Q: The target is arsenate reductase from Cytophagales: MQFTKVYYLGTCDTCKRIFRELNLDKSSGNIIDLKKQMPDNDEISNWFDKSESDPIDFINKRSRQLKRKDLDYSNMEKSEIVDLLLSHYSIIARPVFVFEDDVIPGNSKKSVEKVRKKLTS

The starting minibinder is: NPPPTEDEVDELLDALNMFLANNYGIEGASEAVEERLRARIREILPNYADPEEALPAIHDLAREYARQQ

This is the structural model for those sequences.
Amino acid sequence: MQFTKVYYLGTCDTCKRIFRELNLDKSSGNIIDLKKQMPDNDEISNWFDKSESDPIDFINKRSRQLKRKDLDYSNMEKSEIVDLLLSHYSIIARPVFVFEDDVIPGNSKKSVEKVRKKLTS
Amino acid sequence: NPPPTEDEVDELLDALNMFLANNYGIEGASEAVEERLRARIREILPNYADPEEALPAIHDLAREYARQQ
């Protein structure tokens, strides 16, 4: 199954490793650098509607933008998480693989294997 | 090239920390160490038109730091 789009960050070594592992490059499809084009509110809301992942899984908790915030992610409403993700490109967990029927965020071994299975199905 | 933004410095510090974790098992520098690494990144970045192009130099800086541990 082909992805609709992938969001990544050009300075993210983990994203580059994942792309190599999945045999992906810029010719593989619509691959978007978050610094050049962010998703909007409607797109992120759609991610939450169709993803098997929880909204909090889309948050890059290692982002330096978050170190100065005392946030309780488990109590945040979906709209608050959307606002948080839109506040800075570094807060979105990368890569984000968007498919017709799922959205898979982040760099865990489970996430990458899930993407691999979708790409090969 | 123009002076780096703090966002660009942060991105490369994150890349440096990830390289240290993945290749040397080094986790979490002190705030003082991070500030010194930021200063080094601010010296490196102006040599490149795009922060992504600086990644090999950032990996070299990570190796230098790891050897001192």

A: All structures and binding changes here are computed from modelled interfaces, not measured.

Q: Would D14E be likely to compromise the binder's hold on the target?

A: Unlikely; the predicted hold tightens greatly. In the binder's first helix, D14 forms a salt bridge with target R64. E14 instead bridges to target R94, hydrogen-bonds to N60 and rests against R62, probably because its extra carbon gives the acid more reach. Binder D10 also gains bonds to target Q65 and R68. This variant becomes the incumbent, the best design so far, on which further mutations are made.

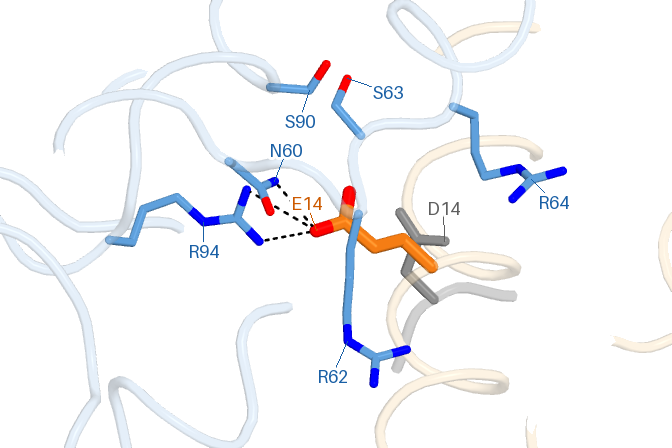
D14E near target N60, R62, R64 and R94, with the old side chain gray, the new one orange and target residues blue. Each close-up shows one of several predicted models, with close polar atoms joined by dashes; the text goes by what most predictions agree on, which may be fewer bonds.

Q: What is the expected affinity change for L12F+M18I+E27N+L55G?

A: A large decrease, with no reliable placement of the binder. In the incumbent, L12 and L55 lie against target T11, while M18 and the loop residue E27 engage target R62. Reshaping the nonpolar contacts or losing E27's salt bridge could each hurt.

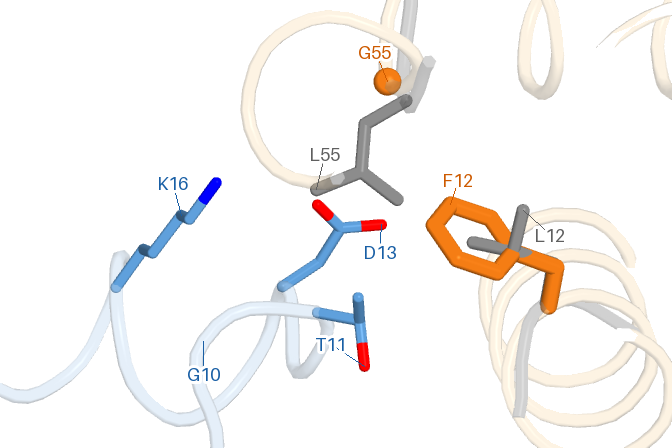
L55G and L12F, overlaid on the earlier pose, near target G10, T11, D13 and K16.

Q: What's the predicted binding verdict on A15G?

A: Unfavorable: weaker binding. Binder A15 only grazes target T11 and D13, and glycine makes no lasting contact. Binder D10 also loses its bridge to target R68. Glycine may loosen the first helix, which carries much of the interface.

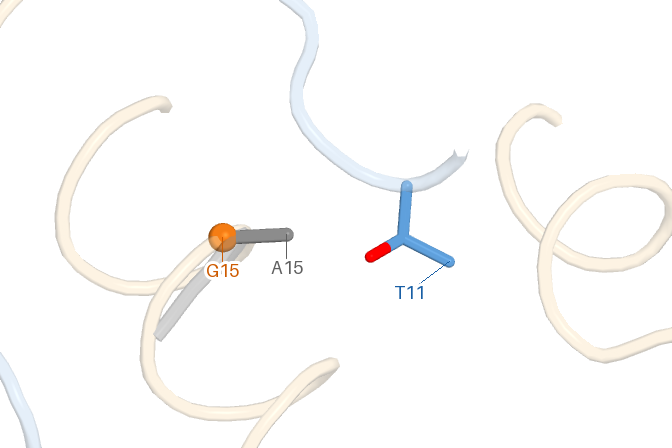
A15G beside target T11.

Q: Is D7N predicted to outperform the incumbent in binding?

A: No, it underperforms. Early in the binder's first helix, asparagine keeps the hydrogen bond to target H88 but no longer nestles against it, and binder D10's bridge to target R68 disappears. Negative charge may matter here, beyond the hydrogen bond.

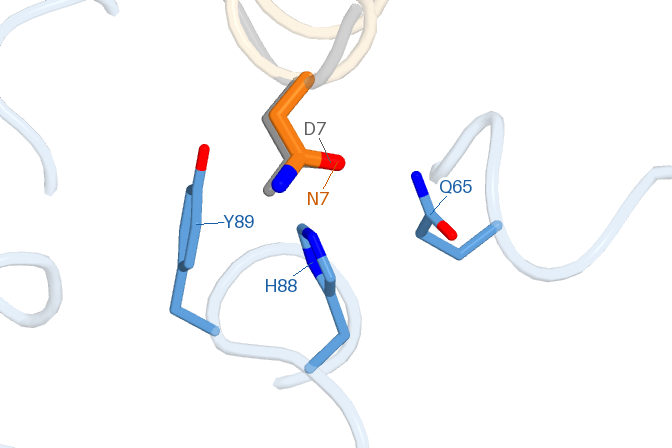
D7N near target Q65, H88 and Y89.

Q: Assume D10I is introduced. Is binding predicted to drop?

A: Yes, sharply, and the binder's position becomes uncertain. Binder D10 lies against target R64, hydrogen-bonds to Q65 and pairs with R68. Isoleucine can make neither polar bond, which probably explains the loss.

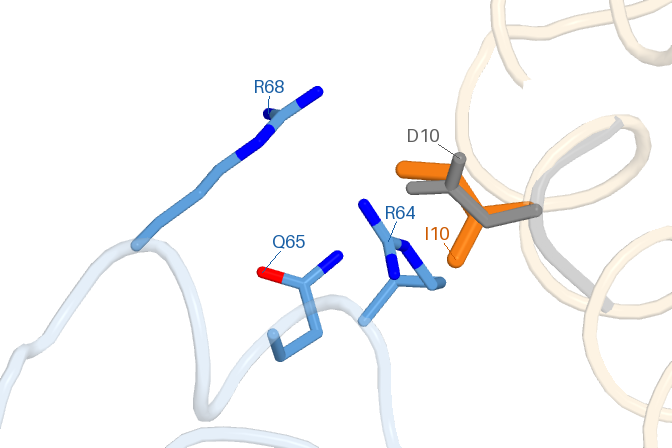
D10I near target R64, Q65 and R68.

Q: Going by the predictions, is E11K+L13V+R38H+L55R worth pursuing for binding?

A: No, it binds far worse, with no dependable pose. Binder E11 bridges to target K35 and hydrogen-bonds to T11 and Y89, so lysine would face a like charge. The variant also shortens L13 against target R64 and puts a charge where L55 meets target T11. Any relief from removing binder R38 near the target's arginines seems outweighed.

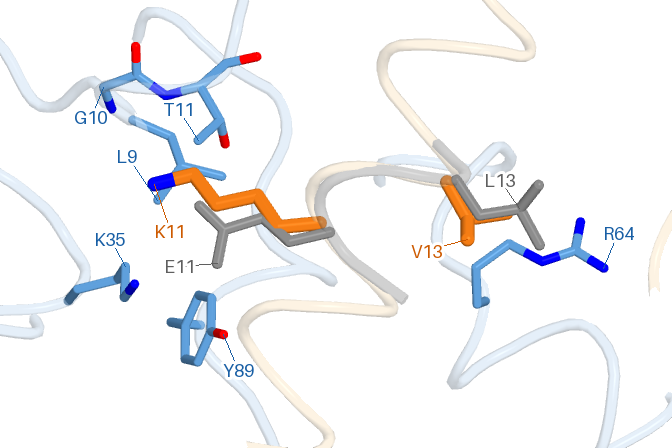
E11K and L13V, overlaid on the earlier pose, near target T11, K35, R64 and Y89.

Q: Would E8Q+A21D+E52N+H59Y be expected to loosen the binder's hold?

A: Yes, greatly. In the binder's third helix, N52 gives up the salt bridge to target K16, and Y59 merely leans on target D13, where histidine forms a hydrogen bond. Q8 loses a marginal contact with target K35. Binder D21 gains a bridge to target R62, but M18 and E27 lose that arginine, so the new acid may simply displace existing partners.

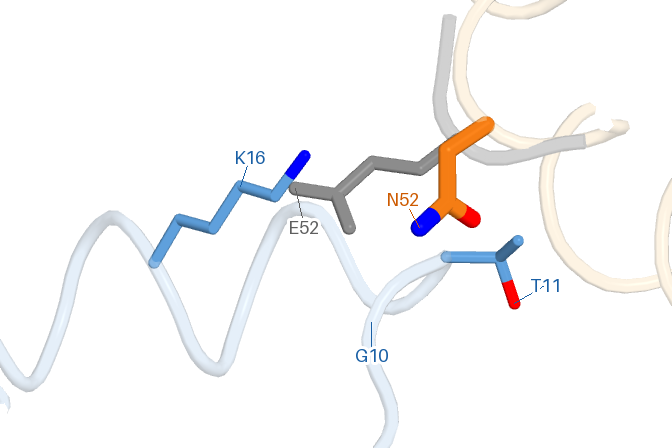
E52N near target G10, T11 and K16.

Q: How is affinity expected to change with D10Q+L13I?

A: It falls steeply. The binder adopts a different pose, with neither new residue steadily touching the target. Both original residues lie against target R64, and D10 also holds Q65 and R68. As with D10I, the lost charge is a plausible cause, though the branched isoleucine may contribute.

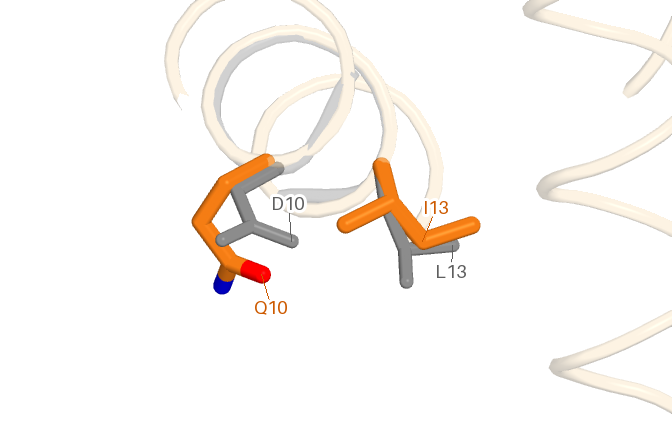
D10Q and L13I, with the old binder overlaid on the new pose and no target residue drawn.

Q: What's the computed verdict on E11W+A15V+E34W+P51Y?

A: Very unfavorable: much weaker binding and no trustworthy pose. The tryptophans remove two salt bridges, from binder E11 to target K35 and from E34, in the binder's second helix, to target R64. Binder A15 and P51 only brush the region around target T11, and larger residues might crowd it.

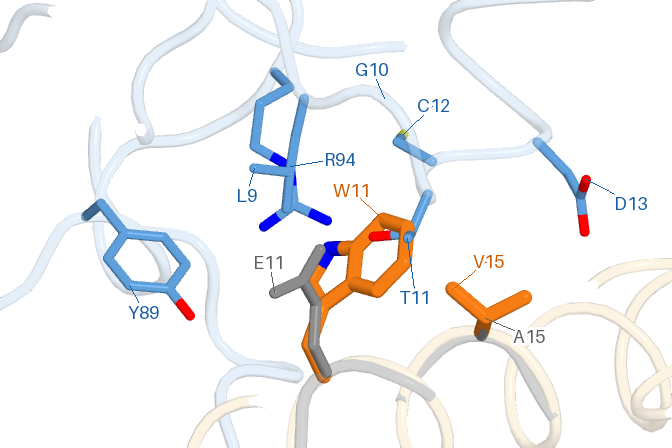
E11W and A15V, overlaid on the earlier pose, near target T11, D13, Y89 and R94.

Q: Is it correct that N17D+R38E beats the incumbent in predicted binding?

A: Correct, and it becomes the incumbent. Binder N17 hardly reaches target R62 and R64, whereas D17 forms a salt bridge with R62. Binder R38 sits unfavorably close to target R64 and R68, and E38 removes that repulsion without a steady contact of its own. Both mutations suit this positive patch, but their shares cannot be separated.

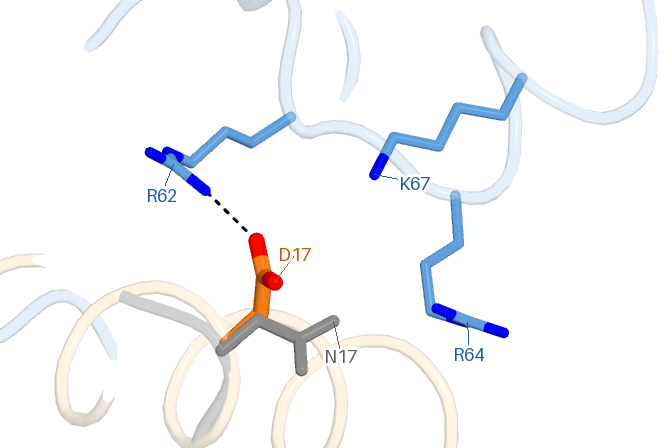
N17D near target R62, R64 and K67.

Q: With D7A+L13I+E14D+H59E, is binding predicted to drop?

A: Yes, heavily, with no settled pose. Alanine cannot keep D7's hydrogen bond to target H88, L13I reshapes the contact with target R64, and E14D undoes the earlier gain in reach. H59E also puts an acid where histidine bonds to the acidic target D13. Any of these could contribute.

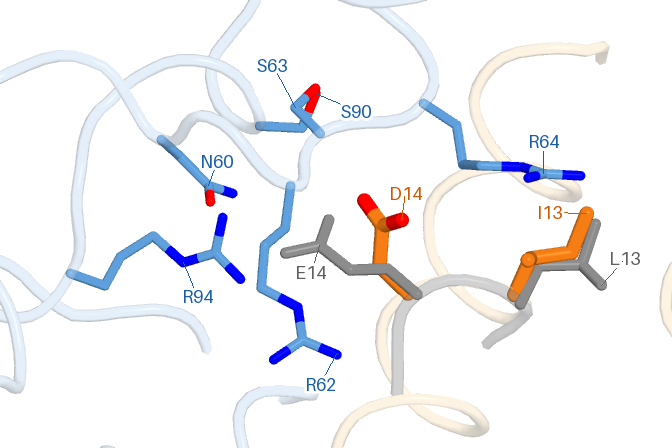
E14D and L13I near target N60, R62, R64 and R94.

Q: Do the predictions make M18Y+A21G+E27D+E52P worth pursuing?

A: No, it binds much worse and cannot be placed reliably. Binder M18, A21 and E27 surround target R62, so three of its neighbors change at once. Proline also removes E52's bridge to target K16 and may distort the binder's third helix.

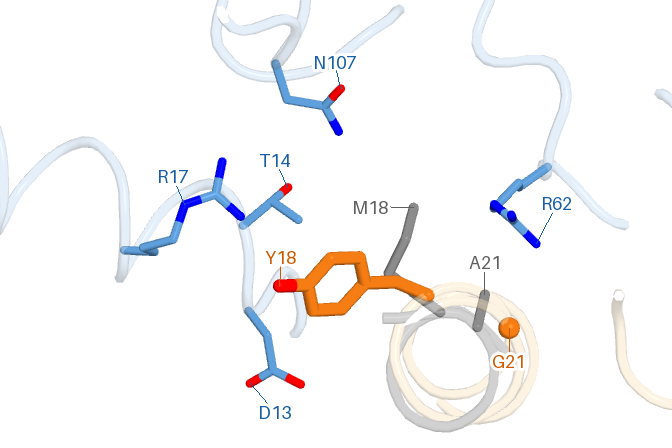
M18Y and A21G, overlaid on the earlier pose, near target D13, T14, R62 and N107.

Q: Would D7M+E11Q+E34N+P51V be likely to weaken the modelled hold?

A: Yes, severely, leaving the pose in doubt. Three binder acids go: D7 at target H88, E11 at K35 and E34 at R64. Amides can hydrogen-bond but cannot form salt bridges, so lost charge is a likelier cause than replacing P51, which scarcely meets the target.

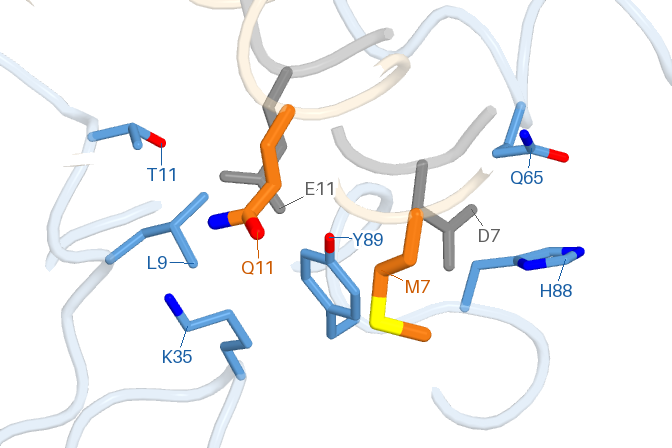
E11Q and D7M near target T11, K35, H88 and Y89.

Q: What affinity change is expected from E14W?

A: A large decrease, without a credible pose. Binder E14 fits among target N60, R62 and R94. Tryptophan cannot pair with R94's charge, and its double ring may be too bulky for the space.

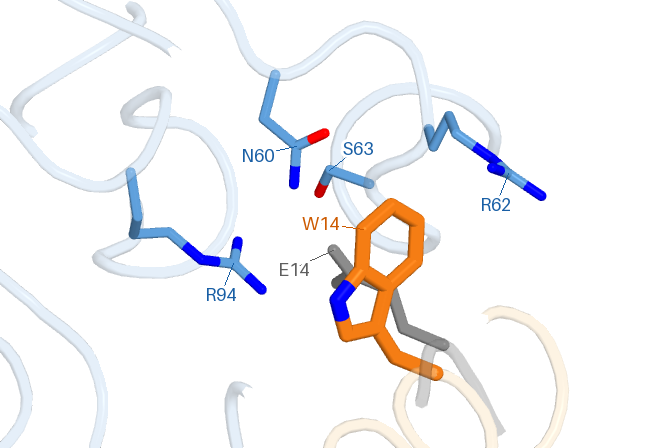
E14W near target N60, R62, S63 and R94.

Q: What's the predicted verdict on E8D+E11D+Y48H+H59R?

A: Favorable: stronger binding, making this the incumbent. Binder D8 adds a salt bridge to target K35 where E8 has no steady contact. D11 keeps the bonds to target K35 and Y89, though not the hydrogen bond to T11. R59 turns a hydrogen bond with target D13 into a salt bridge, but sits near the like-charged K16, which binder E52 leaves. Loop position 48 has no lasting target contact either way. The new bridges plausibly drive the gain, though neither is tested alone.

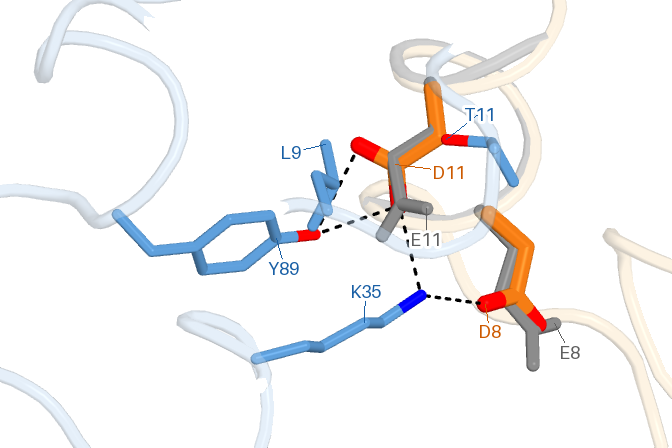
E11D and E8D near target L9, T11, K35 and Y89.

Q: Does D11S+M18Y outperform the incumbent in computed binding?

A: No, it underperforms. Binder S11 still touches target T11 but loses the bonds to K35 and Y89. Y18 stays against target R62 and adds a hydrogen bond to N60, while binder D7 gains one to target Y89. These additions apparently fail to offset the missing acid.

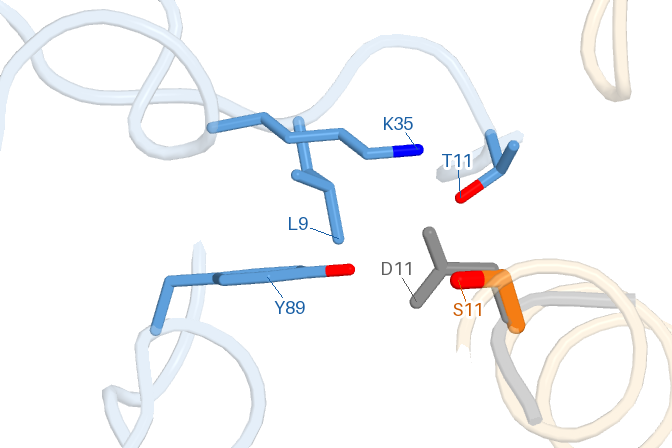
D11S near target L9, T11, K35 and Y89.

Q: Suppose E14D+A21V is introduced. Is binding predicted to fall?

A: Yes, it falls. The shorter D14 returns to target R64, abandoning N60, R62 and R94, and binder D17 also switches from target R62 to R64. V21 loses alanine's faint contact with target R62. This mirrors D14E and again suggests that reach matters, although valine may share the blame.

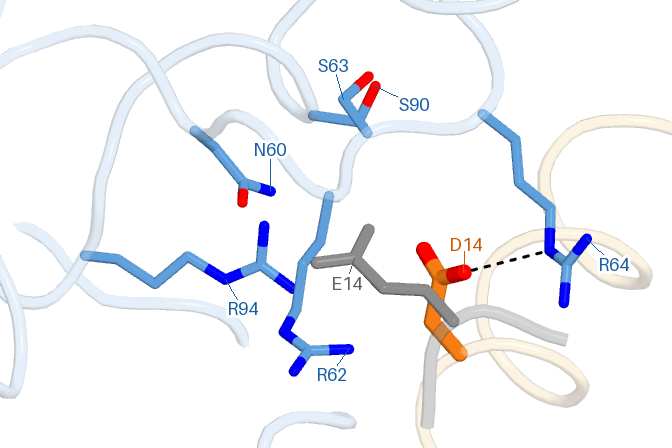
E14D near target N60, R62, R64 and R94.

Q: Is E14Y+E52T worth pursuing for predicted binding?

A: No, it binds worse. Binder Y14 hydrogen-bonds to target N60 and lies against R62, R64 and R94, so a ring can fit, but the salt bridge is gone. Binder D17 again shifts to target R64. T52 stays against target G10 and removes a repulsion with D33, which points to position 14 as the likelier cost.

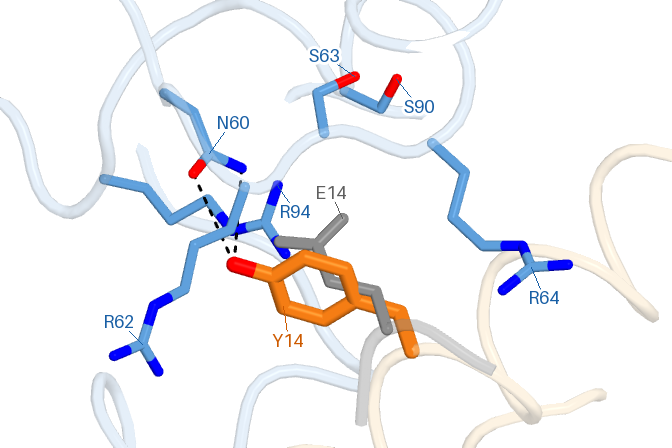
E14Y near target N60, R62, R64 and R94.

Q: Which design is best overall?

A: The one carrying E8D+E11D+D14E+N17D+R38E+Y48H+H59R, which has a confidently modelled interface and far stronger predicted binding than the start: NPPPTEDDVDDLLEALDMFLANNYGIEGASEAVEERLEARIREILPNHADPEEALPAIRDLAREYARQQ

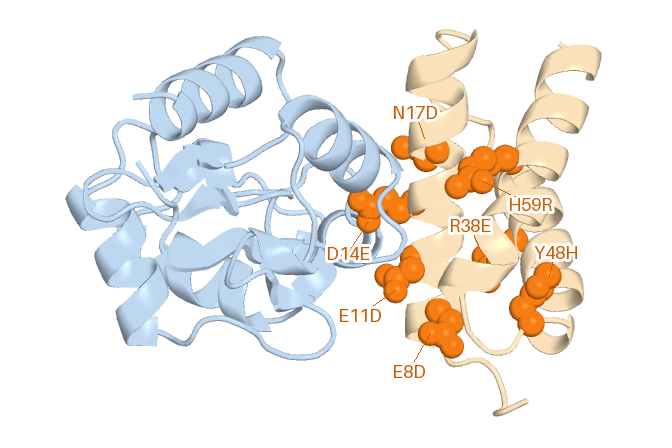
The final complex, with the target pale blue, the binder pale orange and side chains that differ from the start as orange spheres.

Q: What does this target want from a binder?

A: The predictions favor an acidic first helix facing the target's positive loops. Single mutations support glutamate at binder position 14, reaching target N60 and R94; aspartate at 10, pairing with R68; aspartate at 7, beside H88; and alanine over glycine at 15.

Combined mutations suggest acids at binder positions 8 and 11 for target K35, at 17 and 27 for R62, and at 34 for R64, plus arginine at 59 for target D13. Nonpolar contacts remain from binder L13 to target R64, M18 to R62, and P51 and L55 to T11.

The predictions disfavor neutralizing the central acids, shortening E14 or replacing it with an aromatic ring, and probably placing positive residues, such as binder R38, near the target's arginines.